# Fitting a minibinder to a YdhG-like protein

The target was a YdhG-like domain-containing protein from Actinomycetota. Its binding site spanned strands, loops and a stretch of helix, with aromatic and aliphatic side chains lying among several arginines.

Target sequence, possibly one domain of the full protein: MARDEVDAYLAAVPEPQRGTLMIVRARILDVLHDPEDSLTGRQPEECITYGIPTVKVEGRSIAGYAAYTRHCSYFPMSGAVLGKLEAELVGYITSRGTLRFAVDAPLSAELVRQLVRARQQDVLARGR

Starting minibinder, 73 residues: NKKKKKKKVGASAEKRLYDLEDYDDGIVNGQNVAIDLMEDNFEKGLKLLKKVRDEASGKTKEIIQEAIELLEQ

Co-folded model of the target and the binder:
């Protein structure tokens, strides 16, 4: 199962990144399983894409995350997502497609909710 | 002579094509992962970006190739 590959990725990640990413993973899935926050009502799927854990809904990437030596990253899957959340992202290091966070400071549940909802809105708005 | 192309408005516009989700989401995600990985390990990130280029086509491939050339200067 593709989720087994995500489990294997996380098992190979050293602490503290592993615990941090397990929290972020759970928060992404909580949003997509919550009827108030899942905009499609469809089940999320986990896989590895280009070497990193990725969460998809109906074949469309919603979020990805990764551990590196000195930081963790969240991939919002569209530059439009980060642009909608500029105020909420003050204090984070961002690029066009990446949000970085400290190896021992998981993204908050509210921020993850905002990121995942914004991506779902982006996907629905494009009709793709 | 590449410096004479300081006005990369056209190339910059084509580079922004990877923000469009009319093409493969996987290619755009791969670009972002590679760029982020380069800050941790430049050689591994560049290798991943070349793999993403090889899987891309059309203008997306050209844009990625231009980025690789800039990174290798």
């Amino acid at each position: 199962m593709a989720r087994d590959e995500v489990d294997a990725y996380l098992a190979a990640v050293p602490e503290p990144q592993r615990g941090t990413l397990m929290i972020v993973r759970a928060r992404i899935l909580d949003v997509l399983h919550d009827p108030e926050d899942s905009l499609t009502g469809r089940q999320p799927e986990e896989c590895i894409t280009y070497g990193i854990p990725t969460v998809k809904v109906e074949g469309r990437s919603i979020a990805g995350y990764a551990a590196y030596t000195r930081h963790c990253s969240y991939f919002p899957m569209s530059g439009a997502v980060l642009g909608k959340l500029e105020a909420e992202l003050v204090g984070y290091i961002t690029s066009r497609g990446t949000l970085r966070f400290a190896v021992d400071a998981p993204l908050s549940a509210e921020l993850v909710r905002q990121l995942v909802r914004a991506r779902q809105q982006d996907v629905l708005a494009r009709g793709r | 002579n590449k410096k004479k192309k300081k006005k990369k408005v056209g190339a910059s516009a084509e580079k922004r094509l990877y923000d469009l989700e009319d093409y493969d989401d996987g290619i755009v995600n791969g670009q972002n992962v590679a760029i982020d990985l380069m800050e941790d390990n430049f050689e591994k990130g560049l290798k991943l970006l070349k793999k993403v280029r090889d899987e891309a086509s059309g203008k997306t491939k050209e844009i990625i190739q231009e980025a690789i050339e800039l990174l290798e200067q």

Every structure and binding effect here was computed, not measured. Each trial altered the working design, the best so far, and its replacements were kept only if the prediction improved.

## Helix 3 and the target's Tyr50

In the first trial, Leu48Met left the predicted complex about as stable as before. Both side chains rested against target Tyr50 from binder helix 3, so one medium-sized hydrophobic residue seemed to serve as well as the other. Leucine stayed.

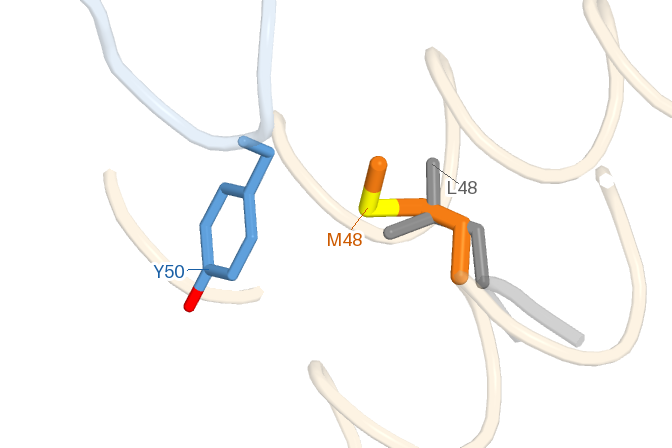
Leu48Met beside target Tyr50, with the old side chain gray, the new one orange and the target blue. In every panel, a dashed line is a polar contact in that particular model; only those that persist from model to model count as bonds in the text.

Glu55Met appeared detrimental to predicted binding. The binder's Glu55, further along helix 3, had both packed against target Tyr50 and hydrogen-bonded to it, and the variant could not be placed reliably. Methionine offers packing but no carboxylate, which may explain the loss.

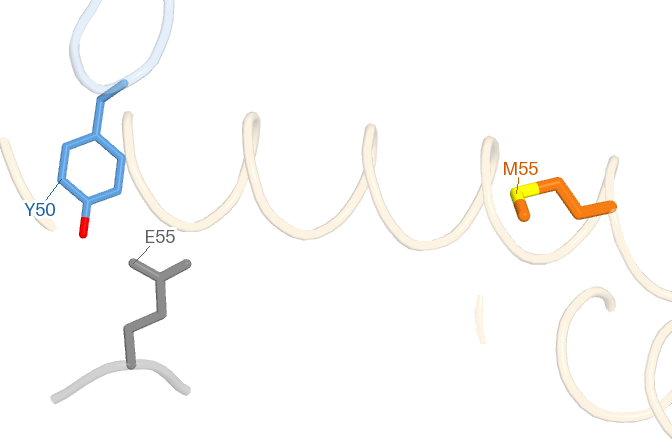
Glu55Met, laid onto the earlier design's pose, near target Tyr50.

## Along helix 2

With Gly30Asp/Asp36Ile, engagement with the target was expected to be impaired. The binder's Gly30 had only grazed target Tyr50, but its Asp36 had hydrogen-bonded to target Tyr68 and Ser73 and formed a salt bridge with Arg100. Isoleucine's side chain can do neither, although without a dependable pose the blame could not be divided.

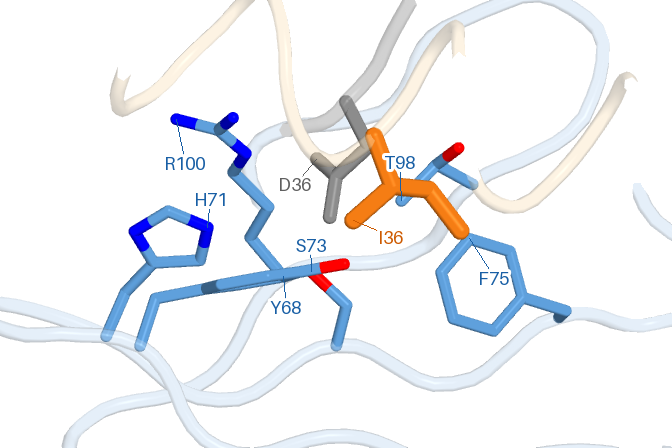
Asp36Ile, laid onto the earlier pose, near target Tyr68, Ser73 and Arg100.

For Ile27Leu/Leu37Glu/Leu48Gly, the computed verdict was impairment. Binder Ile27 and Leu37 had touched the target lightly, while Leu48 had leaned on target Tyr50. No clear binding mode emerged. Glycine removes that packing and favors helices poorly, and glutamate puts charge where a hydrophobe was, so either could have contributed.

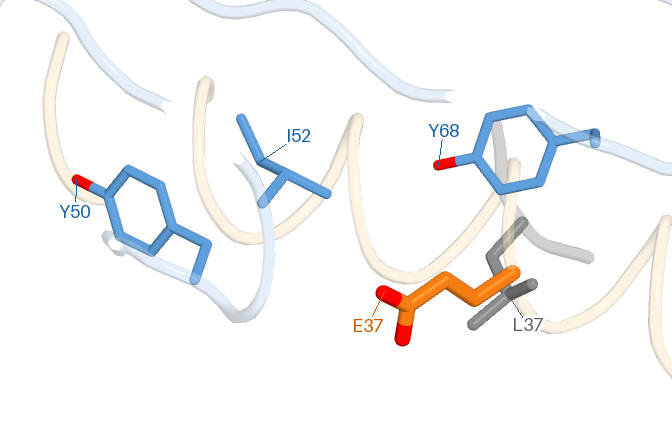
Leu37Glu with target Tyr50, Ile52 and Tyr68.

As I read the prediction, Ser12Lys/Asn32Val/Glu39Asp was a loss for binding. The binder's Ser12, in helix 1, had no lasting partner; its Asn32 had lain against target Gly97, and its Glu39 had paired with target Arg100. The variant's placement was too uncertain for contacts to explain the result.

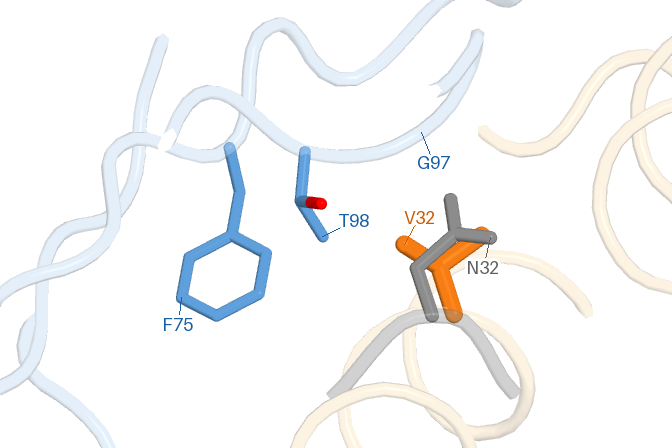
Asn32Val with target Phe75, Gly97 and Thr98.

Gly26Asp stabilized the modelled complex and entered the working design. Where glycine had just brushed target Tyr50, aspartate packed against target Thr49 and formed a salt bridge with Lys56. Binder Asp22 also paired with target Arg126, while binder Asn32 left target Gly97. An extra acid plausibly suited this basic edge of the site.

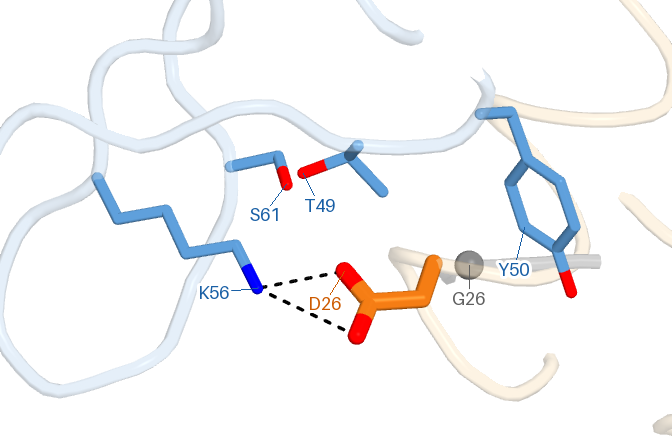
Gly26Asp with target Thr49, Tyr50, Lys56 and Ser61.

Val33Ile appeared beneficial to predicted binding and was kept. Like valine, isoleucine sat against target Ile52 and Phe75, and its extra carbon probably filled this hydrophobic patch better. Binder Asn32 also regained its contact with target Gly97.

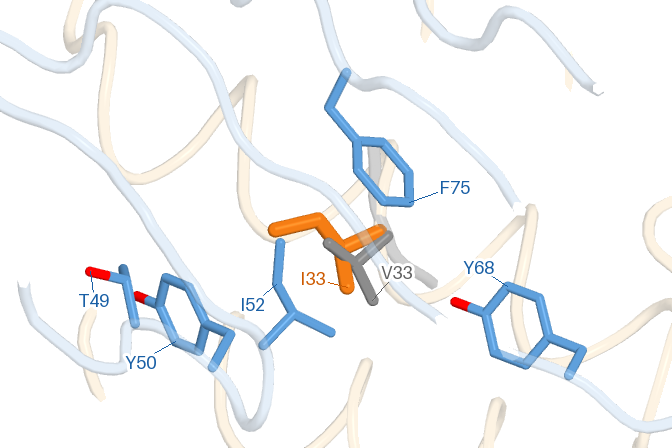
Val33Ile with target Tyr50, Ile52 and Phe75.

## The ends of helix 2 and their neighbors

Once the binder took on Asp25Ser/Val52Phe, its predicted engagement was greatly impaired. Its Asp25 had formed salt bridges with target Arg60, Arg119 and Arg126, whereas neutral serine scarcely reached Arg119. In helix 3, Phe52 still met target Tyr50, but binder Leu48 and Glu55 lost their hold on that ring, perhaps crowded out. Either change could have been costly.

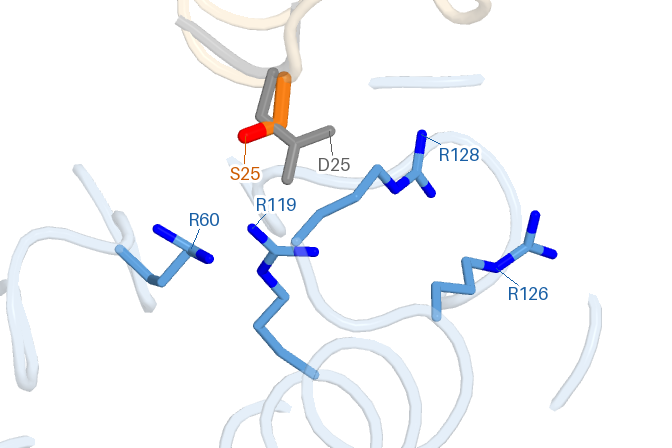
Asp25Ser with target Arg60, Arg119, Arg126 and Arg128.

The computed verdict on Asp22Pro/Asp26Glu was essentially no change, so neither was kept. Proline in the binder's loop gave up the salt bridge to target Arg126. Binder Asp26 by then only skimmed the target, and the longer glutamate hydrogen-bonded to target Ser61. Binder Glu39 also lost its bridge to target Arg100, so gains and losses may have cancelled.

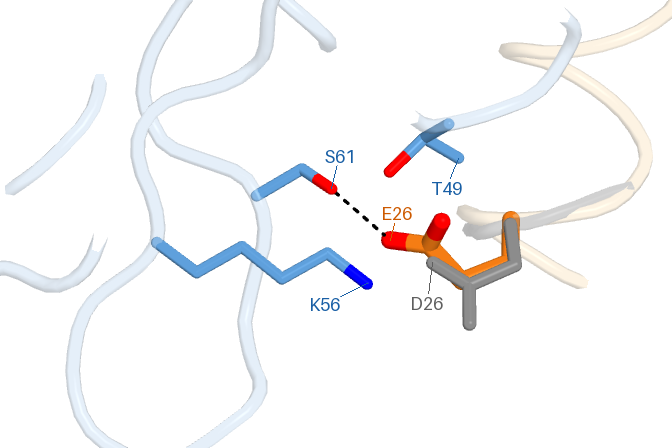
Asp26Glu with target Thr49, Lys56 and Ser61.

To my eye, Asp36Tyr/Glu55Val was a large predicted loss. It removed the acid serving target Tyr68, Ser73 and Arg100 along with the one bonded to target Tyr50, and no trustworthy pose remained. Both binder positions had figured in earlier losses, suggesting that their polar contacts mattered.

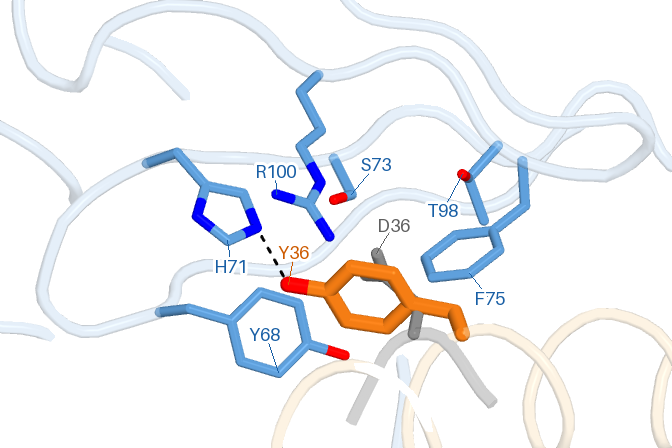
Asp36Tyr with target Tyr68, Ser73, Phe75 and Arg100.

Tyr18Phe/Glu39Asp made the modelled complex more stable, and both were carried forward. In binder helix 1, Phe18 lay against target Arg96 as tyrosine had, so the hydroxyl seemed dispensable. The binder's shorter Asp39 still paired with target Arg100, while its Asp25 lost the bridge to target Arg60. These contacts did not explain the gain.

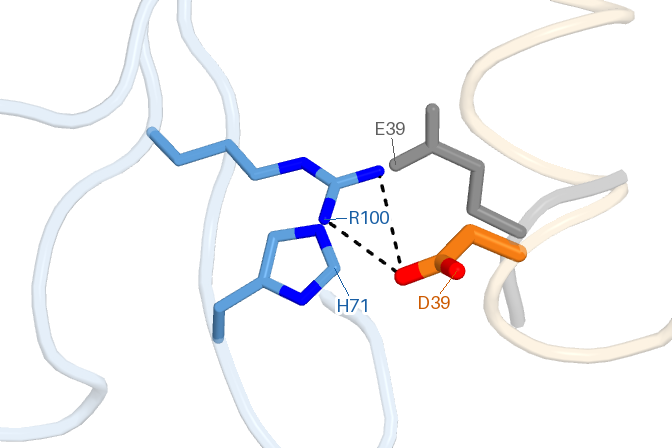
Glu39Asp with target His71 and Arg100.

Ile27Gln/Leu37Asp appeared highly detrimental to predicted binding. Binder Leu37 had by now settled against target Tyr68, and binder Ile27 lay at the fringe of target Tyr50. With both made polar, the binder found no convincing position. The pair may have supported the interface, the binder's own fold, or both.

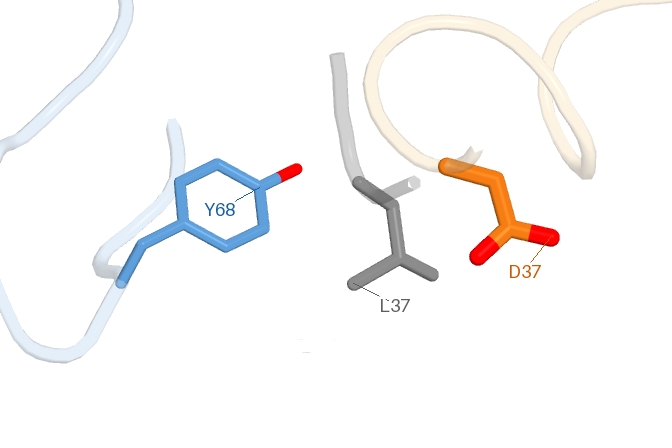
Leu37Asp beside target Tyr68.

With Ile33Val/Glu55Thr, engagement was expected to weaken. Valine kept target Ile52 and Phe75 but lost the contact that isoleucine now made with Tyr50. Threonine hardly reached the same tyrosine and made no hydrogen bond. Binder Asp25 recovered its bridge to target Arg60, apparently too little to offset the looser grip on the ring.

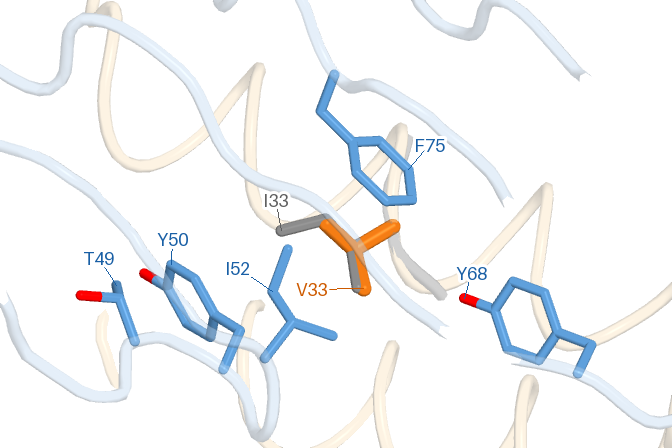
Ile33Val with target Tyr50, Ile52 and Phe75.

## Helices 1 and 2 and the target's Arg96 loop

For Lys15Glu/Asp25Glu/Asn32Val, the computed verdict was a large improvement, and all three joined the working design. Reversing the charge at binder position 15 turned a glancing contact with target Arg96 into a salt bridge. Binder Glu25 bridged target Arg60, Arg119 and Arg128, where the shorter aspartate had bridged only Arg119 and sat near the like-charged target Asp122. Binder Val32 added hydrophobic packing against target Phe75 while keeping Gly97.

Nearby, binder Glu14 gained hydrogen bonds to target Ser95 and the backbone of Arg96 and Gly97. No single replacement could claim the credit. Notably, Asn32Val and Glu39Asp had now both been kept after faring poorly alongside Ser12Lys, so a losing combination need not condemn its members.

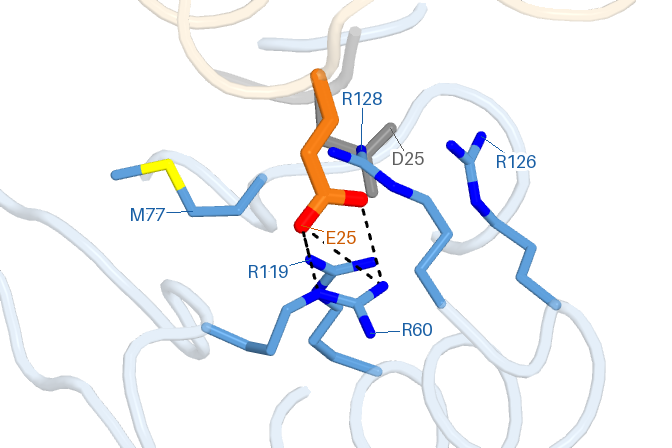
Asp25Glu with target Arg60, Arg119, Arg126 and Arg128.

I read Phe18Lys/Ile33Val as a heavy loss for predicted binding. The binder's Phe18 had come to nestle among target Ser78, Gly79, Arg96 and Gly97; lysine held no stable contact, perhaps repelled by the arginine. Binder Glu14 traded its hydrogen bonds for a salt bridge to target Arg96, and valine again fell short of target Tyr50.

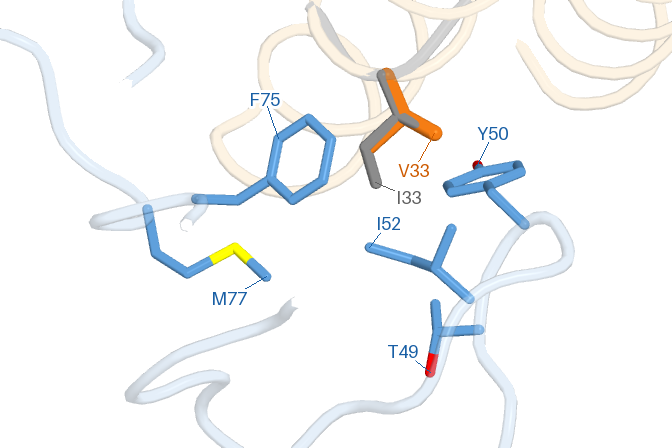
Ile33Val with target Tyr50, Ile52, Phe75 and Met77.

Ala11Glu/Gln31Ala stabilized the predicted complex and was adopted. Binder Glu11 only brushed target Ser95, binder position 31 had no steady partner before or after, and binder Lys7 came close to the like-charged target Arg100. The contacts offered no clear reason, though alanine's preference for helices might have helped.

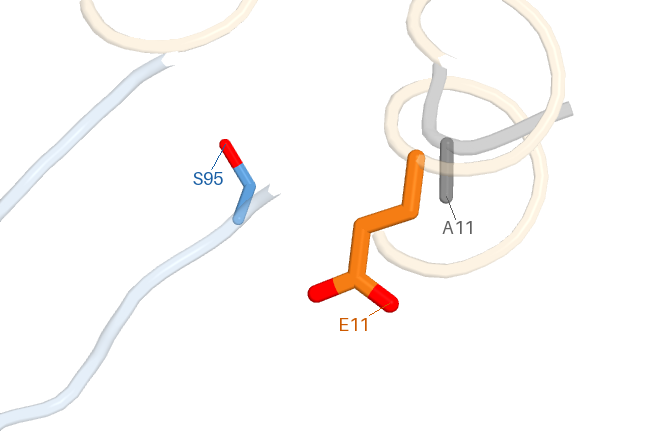
Ala11Glu beside target Ser95.

Glu14Tyr appeared harmful to modelled binding. Tyrosine kept a hydrogen bond to target Ser95 and packed against it, but lost the bonds to the backbone of target Arg96 and Gly97. Binder Glu15 also stopped packing against that arginine. A carboxylate, able to accept several hydrogen bonds, probably fitted this loop better than a bulky phenol.

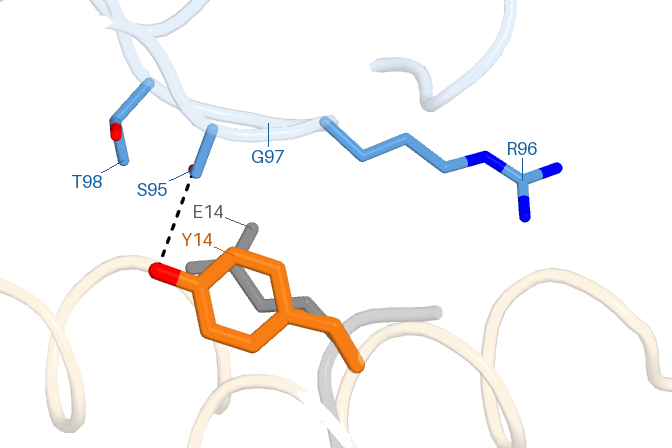
Glu14Tyr with target Ser95, Arg96, Gly97 and Thr98.

When the binder took on Glu15Lys/Val32Asn, its predicted engagement fell sharply. These reversions removed the salt bridge from position 15 to target Arg96 and the packing from position 32 against target Phe75. Binder Glu14 also lost its bonds to target Ser95 and Gly97. Since binder Glu25 remained, at least one of the two reverted positions evidently mattered in its own right.

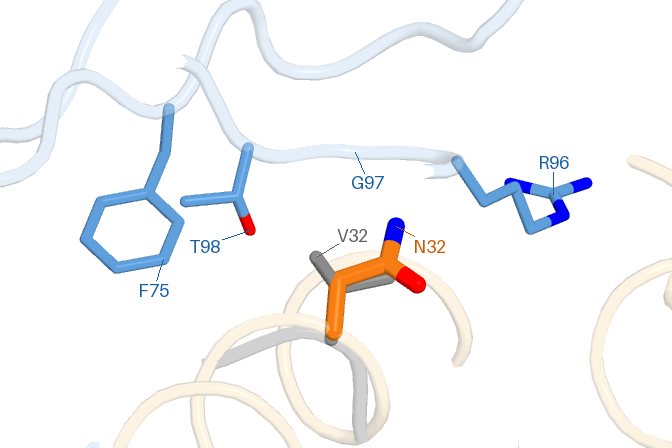
Val32Asn with target Phe75, Arg96, Gly97 and Thr98.

## The whole interface

The best design was the one completed by Ala11Glu/Gln31Ala. It also carried Lys15Glu, Tyr18Phe, Asp25Glu, Gly26Asp, Asn32Val, Val33Ile and Glu39Asp, and was predicted to bind far better than the start, with a confidently modelled interface.

Final sequence: NKKKKKKKVGESAEERLFDLEDYDEDIVNGAVIAIDLMDDNFEKGLKLLKKVRDEASGKTKEIIQEAIELLEQ

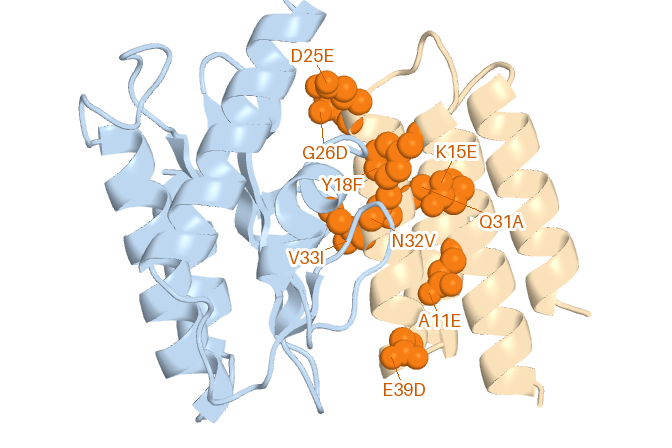
The final complex, with the target pale blue, the binder pale orange and side chains that differ from the start as orange spheres.

The predictions favored a hydrophobic center flanked by acids. In the center, binder Val32 and Ile33 covered target Phe75, binder Leu37 met target Tyr68, and binder Ile33, Leu48 and Val52 gathered around target Tyr50, with Glu55 supplying a hydrogen bond. Methionine was tolerated at binder position 48.

Around that center, the favored binder offered carboxylates to the target's arginines: Glu15 to Arg96, Glu25 to Arg60, Arg119 and Arg126, and Asp36 and Asp39 to Arg100. The target's Arg96 loop was also best served by an aromatic ring at binder position 18 and a glutamate at 14.

The predictions disfavored lysine facing target Arg96, removing the acids at binder positions 14, 25, 36 or 55, an acid at 37, a bulky ring at 52, and shrinking 33 or 48. Single replacements backed the preferences at 14, 33 and 55; the other warnings came from combined changes and were less certain.